Student: The target is a Toprim domain-containing protein, or perhaps one domain of it. The site mixes very different chemistry: arginines Arg30 and Arg33 lie beside greasy Leu34 and Ile37, while Asp18 and a tail holding Glu144, Glu147 and Glu148 are acidic. A binder has to satisfy positive, oily and negative patches at once. The binder is a 94-residue minibinder, and its helix 4 runs along much of this surface.
Target sequence: MAGRALGELRNRNRLASDGGCGCPIIVEGRRDRLALINLGFTGPIEQVNRGWNQSKFITYIYEKYGILNKVDQGCSICLLMDWDRTGGRLQKKLGERFLAFGMCVDNTTRMELIRSMKPEGRTVEMLSAHAEKLQPYIDMFDPEGVEEE
Starting binder: SKAVKKFIKFGRKYGKKFMKTDDPKEKKEILKKALKEIRANPKHKKLFDEYKENMGIDPEEIDEEENLAILRNLLKKVMREARKEARAKGLGSQ

This is the structural model for those sequences.
Amino acid sequence: MAGRALGELRNRNRLASDGGCGCPIIVEGRRDRLALINLGFTGPIEQVNRGWNQSKFITYIYEKYGILNKVDQGCSICLLMDWDRTGGRLQKKLGERFLAFGMCVDNTTRMELIRSMKPEGRTVEMLSAHAEKLQPYIDMFDPEGVEEE
Amino acid sequence: SKAVKKFIKFGRKYGKKFMKTDDPKEKKEILKKALKEIRANPKHKKLFDEYKENMGIDPEEIDEEENLAILRNLLKKVMREARKEARAKGLGSQ
């Protein structure tokens, strides 16, 4: 469940030049970003906590990524705030503001993760703690990101 | 470009070493050595910084752990592309 959602996301996240869609993943902070990198993500990962006010961040994302993904015409960004109380509020607020710009926002990946990972932890950062279990399933659904070891 | 080709050869060198061992400590030391060589070569450093910028990462705001994680992913990518190239030559498929 969690591995499939992450694998499909990793495939879309990979740059178009590398066979993916270049779909950015928006996370809260640096440790969340590191967790995704440790799971093999190689495309754009943007963090909310970078010292910018929210309006500046939203405008930046809109200008950089647009309303639809240019490769597959799907959602232009994946919004992946932590699934604790603060993260849930931020997910809703940012989602509404991006929608006001007309952006297609992927909220589905986060919902799948909440269903599968809630007993284990409530942050994107905690995904790396489960990397050994998750990696084979992520690789199954993102074969472009796999190589034999 | 010539600089990109040299960077890819560098990546294949360390990627092969990285893939030959199962020891996590040895894997980490290979990454540390590769990162040291990247930092010592201005052209390699520039290309590695560009790779990080493509991920939305400011190269000045990244710590050693993140650099090693990004480099690991880059080496795996380089090895995957090398294997695709070898298969294309052997199979004649595309």

Tutor: Keep one caution in mind. Everything here is computed, structures and outcomes alike: a prediction model's rating of the interface settles each verdict, not a laboratory assay. The template is whichever design currently leads, and each mutant is compared with it.

Student: Take Asn54Tyr + Ile57Asp first. In the template, the binder's Asn54, in helix 3, just reaches the target's Leu15 and Pro44, and Ile57, in the loop that follows, rests against the target's Arg33. Is this mutant predicted to bind the target less well than the template?

Tutor: Yes, much weaker binding is predicted, so the template stays. The model no longer settles on a reliable placement, so there are no new contacts to interpret. Tyrosine is far bulkier than asparagine, and aspartate swaps an oily side chain for a charged one, but the pair can't tell us which mutation does the harm.

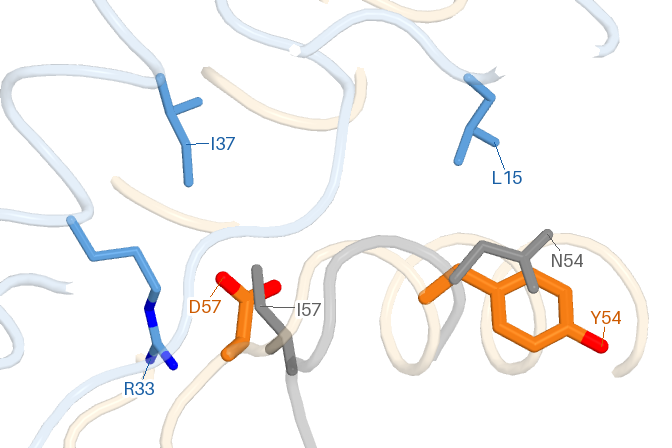
Asn54Tyr + Ile57Asp laid onto the template's pose, with the old side chains gray, the new ones orange, and the target's Leu15, Arg33 and Ile37 blue. The close-ups each come from a single predicted structure, whose polar contacts are dashed; a bond that most other predictions lack is treated as absent in the text.

Student: Next is Lys76His. The binder's Lys76, in helix 4, lies against the target's Glu147. Does the mutation reduce the predicted affinity?

Tutor: No, predicted affinity seems steady, and the template is kept. His76 still lies against Glu147, which probably explains the small effect, although the binder's Met19 and Lys77 lose their packing on Glu147 and Asp18.

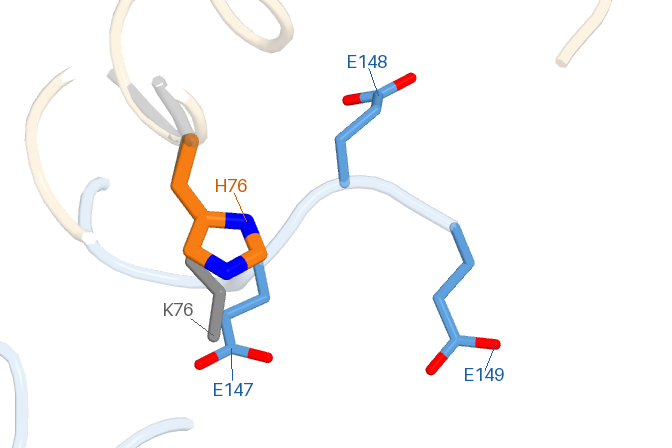
Lys76His, with the target's Glu147, Glu148 and Glu149.

Student: Now Glu61Pro, in the loop leading to helix 4. The backbone of the binder's Glu61 hydrogen-bonds to the target's Arg30. Is this mutation bad news for predicted binding?

Tutor: Yes, it's bad news: the mutant is predicted to be weaker, and the template stays. Pro61 only grazes Arg30, and the binder's Arg72 also loses its hydrogen bond to the backbone of the target's Ile37. The likely reason is the loss of these polar contacts.

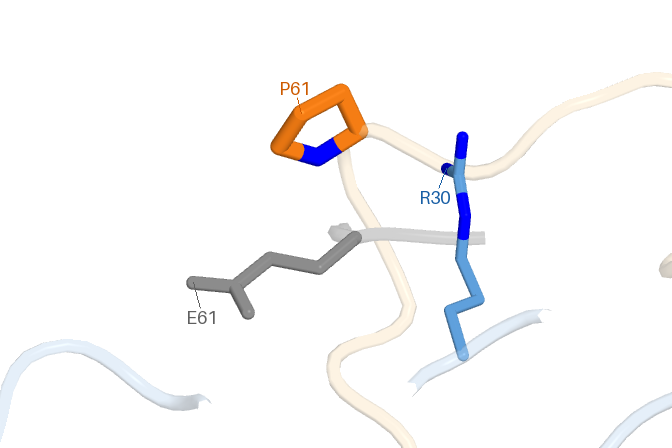
Glu61Pro, with the target's Arg30.

Student: Consider Met55Val + Arg80Leu. The binder's Met55, in helix 3, packs against the target's Ile37 and Thr42, and its backbone pairs with that of Ile45. Arg80, in helix 4, packs on Glu144 and hydrogen-bonds to its backbone, though it also sits near the like-charged Arg14 of the target. Would swapping the template for this mutant improve our predicted hit?

Tutor: No, it's a large predicted setback, and the template stays. No trustworthy pose remains to supply new contacts. Valine is smaller than methionine, and leucine lacks arginine's charge beside an acidic residue. Either change could contribute, and nothing here separates them.

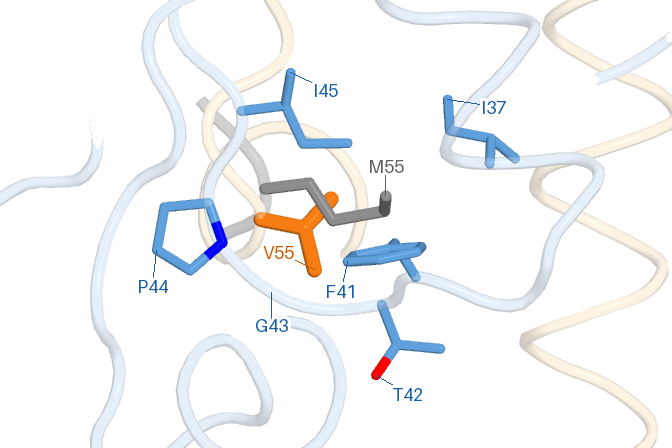
Met55Val, with the target's Ile37, Phe41, Thr42, Gly43, Pro44 and Ile45.

Student: Back to position 61, this time with Glu61Asp. The old glutamate makes that backbone hydrogen bond to the target's Arg30. Is the predicted binding weaker than the template's?

Tutor: No, the predicted binding is better, and this mutant becomes the template. The backbone hydrogen bond now goes to the target's Arg33 instead of Arg30. The acidic charge near the arginines is kept, but trading one hydrogen bond for another doesn't really explain the gain.

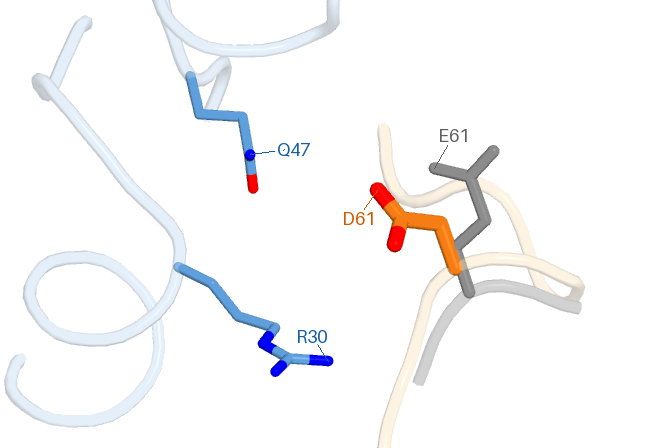
Glu61Asp, with the target's Arg30 and Gln47.

Student: Then Glu66Phe. The binder's Glu66, in helix 4, forms salt bridges with the target's Arg30 and Arg33 and packs on Arg30 and Leu34. Does the mutation reduce predicted affinity?

Tutor: Yes, predicted affinity seems to fall sharply, so the template is unchanged. Phe66 actually packs on more residues: Arg30, Arg33, Leu34 and Ile37. But the salt bridges are gone, as are Asp61's backbone hydrogen bond to Arg33 and the binder's Ile70 packing on Ile37. The missing negative charge is the likeliest reason.

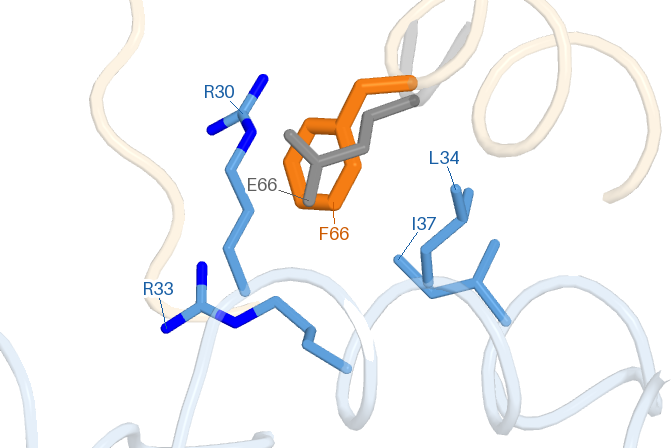
Glu66Phe, with the target's Arg30, Arg33, Leu34 and Ile37.

Student: What about Asn54Gln? In helix 3, the binder's Asn54 still only brushes the target's Leu15 and Pro44. Is this bad news for predicted binding?

Tutor: Neither good nor bad: the prediction is about level, and the template stays. Gln54 now packs on Leu15, but that longer reach brings no clear benefit, perhaps because the side chain's polar character hasn't changed.

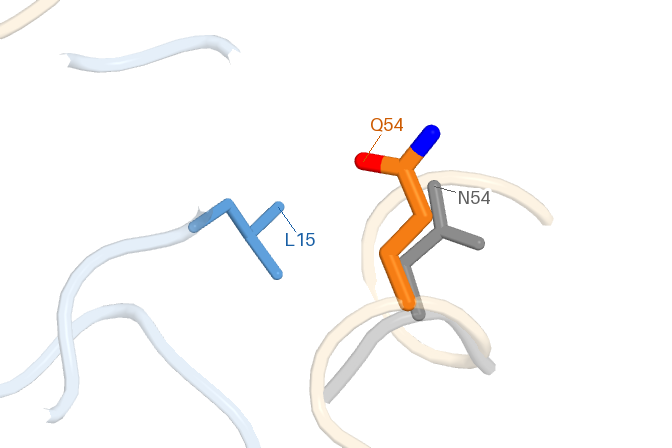
Asn54Gln, with the target's Leu15.

Student: Next, Gly56Ser. Gly56 sits in the loop after helix 3, with only slight contact to the target's Ile45, Glu46 and Lys64. Would swapping the template for this mutant improve our predicted hit?

Tutor: Yes, an improvement is predicted, and the mutant becomes the template. Ser56 hydrogen-bonds to the target's Glu46, Lys64 and Tyr65 and packs on Glu46, while the binder's Asn54 now packs on Leu15. A small polar side chain, where glycine has none, probably accounts for the gain.

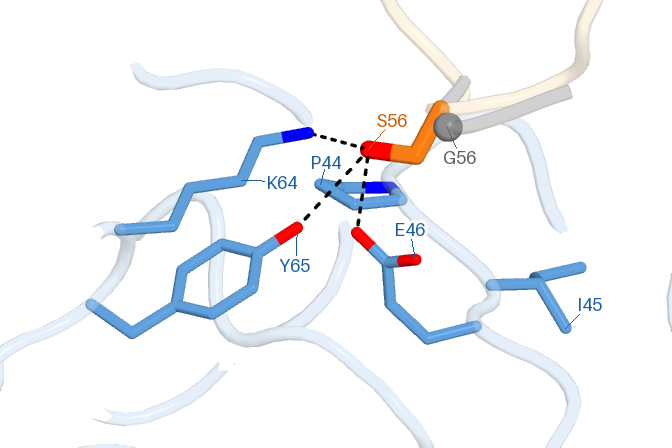
Gly56Ser, with the target's Pro44, Ile45, Glu46, Lys64 and Tyr65.

Student: Now Ile62Val + Arg72Lys. The binder's Ile62, in the loop before helix 4, lightly touches the target's Arg30 and Arg33. Arg72, in helix 4, hydrogen-bonds to Asn38. Is this mutant predicted to bind less well than the template?

Tutor: No, better binding is predicted, and the pair is carried forward. Yet the listed contacts shrink: Val62 lightly touches only Arg30, and Lys72 merely grazes Asn38. So the contacts don't explain the gain, and the two mutations can't be credited separately.

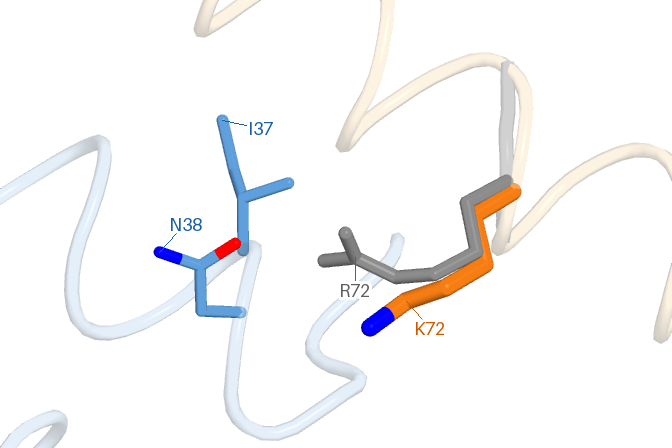
Arg72Lys, with the target's Ile37 and Asn38.

Student: Position 66 again, with Glu66Lys. The glutamate still bridges the target's Arg30 and Arg33 and packs on Arg30 and Leu34. Does this reduce predicted affinity?

Tutor: Yes, predicted affinity seems to drop a great deal, and the template stays. No dependable pose is left to read. Lysine puts a positive charge where the target is already positive, so repulsion is the probable cause.

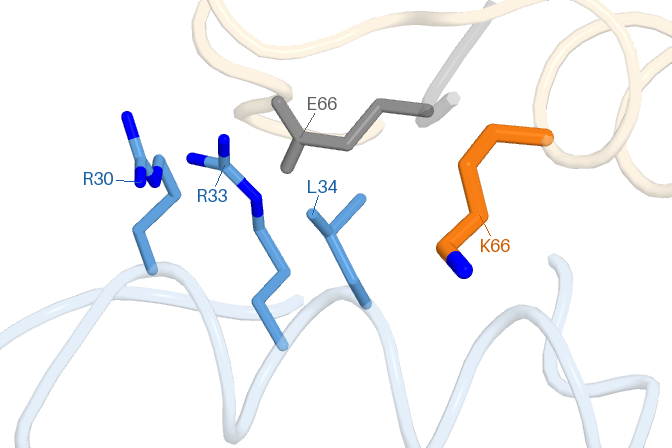
Glu66Lys, with the target's Arg30, Arg33 and Leu34.

Student: Consider Ala69Trp. The binder's Ala69, in helix 4, packs on the target's Ile37. Is the mutation bad news for predicted binding?

Tutor: Yes, very bad news, and the template stays. The model loses confidence in where the binder sits. Tryptophan is oily enough for Ile37, but it is far larger than alanine, so crowding is a reasonable inference.

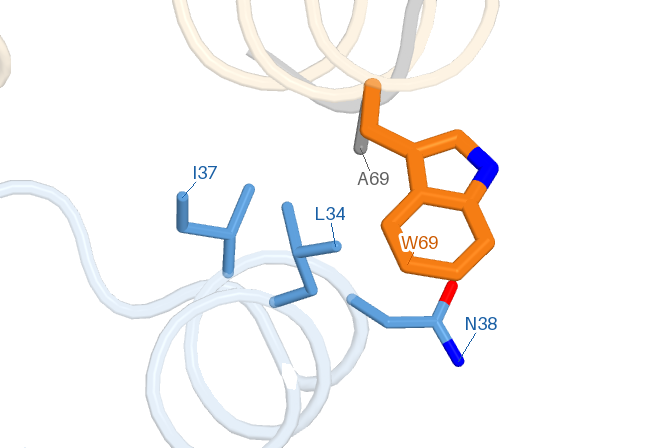
Ala69Trp, with the target's Leu34, Ile37 and Asn38.

Student: What if Asp61Glu restores the original residue? In the template, the binder's Asp61 has a salt bridge with the target's Arg30 and a backbone hydrogen bond to Arg33. Would the swap improve our predicted hit?

Tutor: No, it's a lateral change by prediction, and the template is kept. Glu61 keeps the backbone hydrogen bond but loses the salt bridge. Ser56 also stops packing on Pro44, and Glu66 loses its salt bridge with Arg30. Both residues are acidic, which may be why the result barely moves.

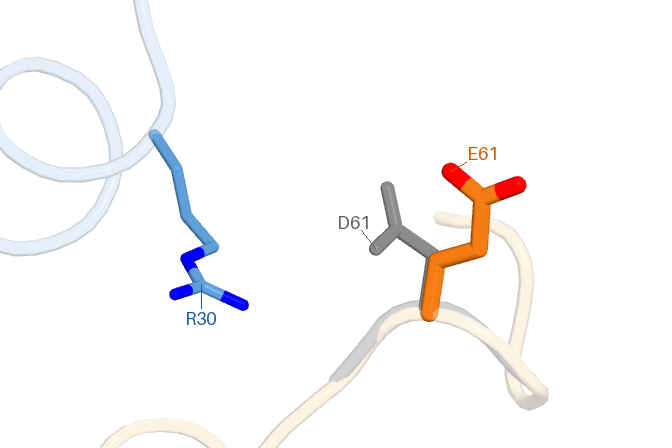
Asp61Glu, with the target's Arg30.

Student: Then Ser56Gly + Arg80Lys. The binder's Ser56 packs on the target's Pro44 and Glu46 and hydrogen-bonds to Glu46, Lys64 and Tyr65. Arg80 hydrogen-bonds to Glu144's backbone. Is the predicted binding weaker than the template's?

Tutor: Yes, the mutant is predicted to bind less well, and the template stays. Gly56 keeps only faint contacts, while Lys80 holds the backbone hydrogen bond and adds packing and a salt bridge with Glu144. Losing serine's polar contacts is the likelier cause, though the pair doesn't prove it.

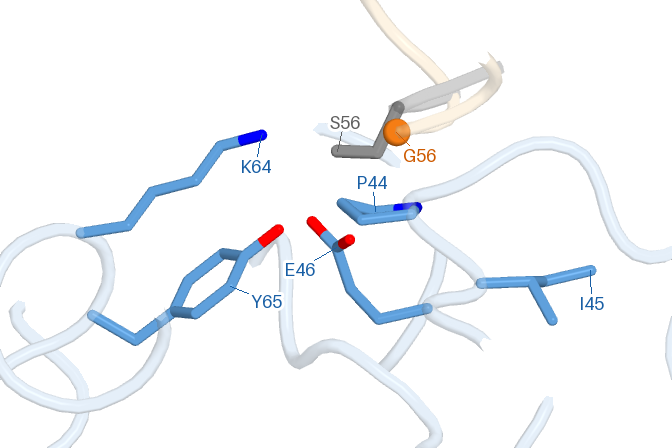
Ser56Gly, with the target's Pro44, Ile45, Glu46, Lys64 and Tyr65.

Student: Next, Asp61Glu + Lys77Val. Asp61 has its salt bridge with the target's Arg30 and its backbone hydrogen bond to Arg33, while the binder's Lys77, in helix 4, has a salt bridge with Asp18. Does this pair reduce predicted affinity?

Tutor: Yes, predicted affinity seems to fall steeply, and the template stays. Glu61 now only skims Arg30 and Arg33, and Val77 just touches Thr42. The binder's Arg80 gains a salt bridge with Glu144, but that doesn't rescue the mutant. Since Asp61Glu alone is about neutral in this same template, suspicion falls on Lys77Val, which removes the positive charge facing Asp18.

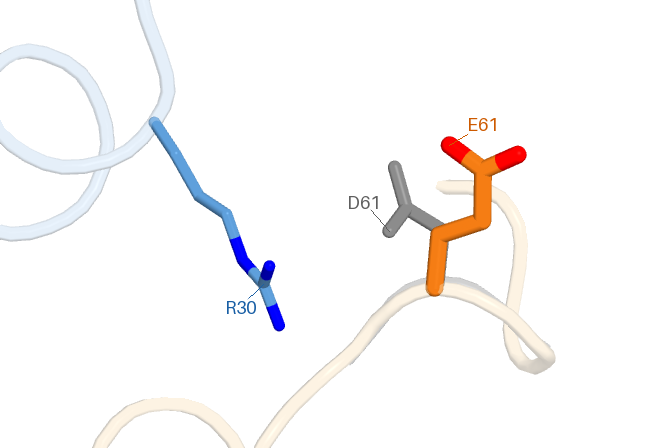
Asp61Glu, from the mutant that also carries Lys77Val, with the target's Arg30.

Student: And Val62Leu + Lys76Tyr? The binder's Val62 lightly touches the target's Arg30, and Lys76 packs on Glu147 and forms a salt bridge with it. Is the pair bad news for predicted binding?

Tutor: Yes, it's bad news, and the template stays. Leu62 lightly touches Arg30 and Arg33. Tyr76 still packs on Glu147 but has no salt bridge, and Ser56, Glu66 and Ala69 each lose a packing contact. The lost charge pairing may matter, but the mutations aren't separated.

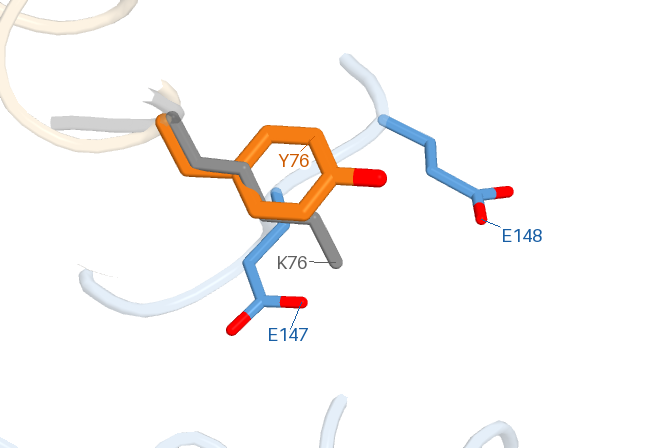
Lys76Tyr, with the target's Glu147 and Glu148.

Student: Which design leads overall, then?

Tutor: The template carrying Gly56Ser, Glu61Asp, Ile62Val and Arg72Lys. It is predicted to be far better than the start, with a confidently modelled interface, though whether it truly binds is unknown.
Final binder: SKAVKKFIKFGRKYGKKFMKTDDPKEKKEILKKALKEIRANPKHKKLFDEYKENMSIDPEDVDEEENLAILKNLLKKVMREARKEARAKGLGSQ

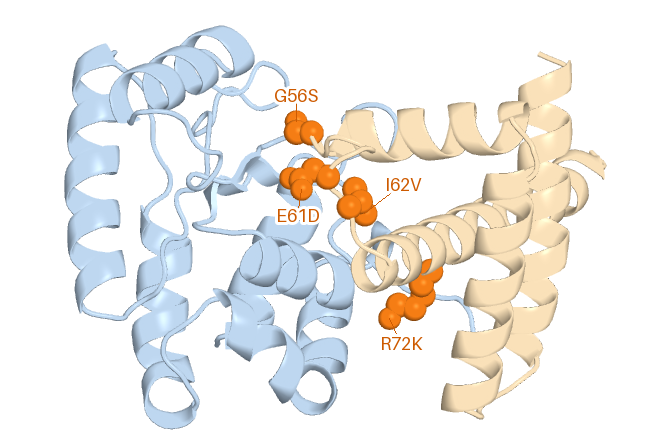
The whole final complex, with the target pale blue, the binder pale orange, and the side chains that differ from the start shown as orange spheres.

Student: So what does this target want from a binder?

Tutor: The predictions favor matching each patch in kind. Facing Arg30 and Arg33, keep an acid at binder position 66, where both phenylalanine and lysine fare much worse. Position 61 also suits an acid: proline is worse, while the choice between aspartate and glutamate remains unsettled. Against Ile37, keep position 69 small. At position 56, a small polar serine is favored over glycine.

Toward the acidic patches, a positive residue at 77 seems important opposite Asp18, though that evidence comes from a pair. Position 76 tolerates histidine, and its tyrosine result is tangled with Val62Leu. Met55 and Arg80 are worth keeping, but their separate value is unproven, as is that of Val62 and Lys72. At position 54, glutamine is neutral, and tyrosine was only tried alongside a charge at 57. Above all, avoid positive charge beside the arginines, bulk over Ile37, and the assumption that more packing can replace a lost salt bridge.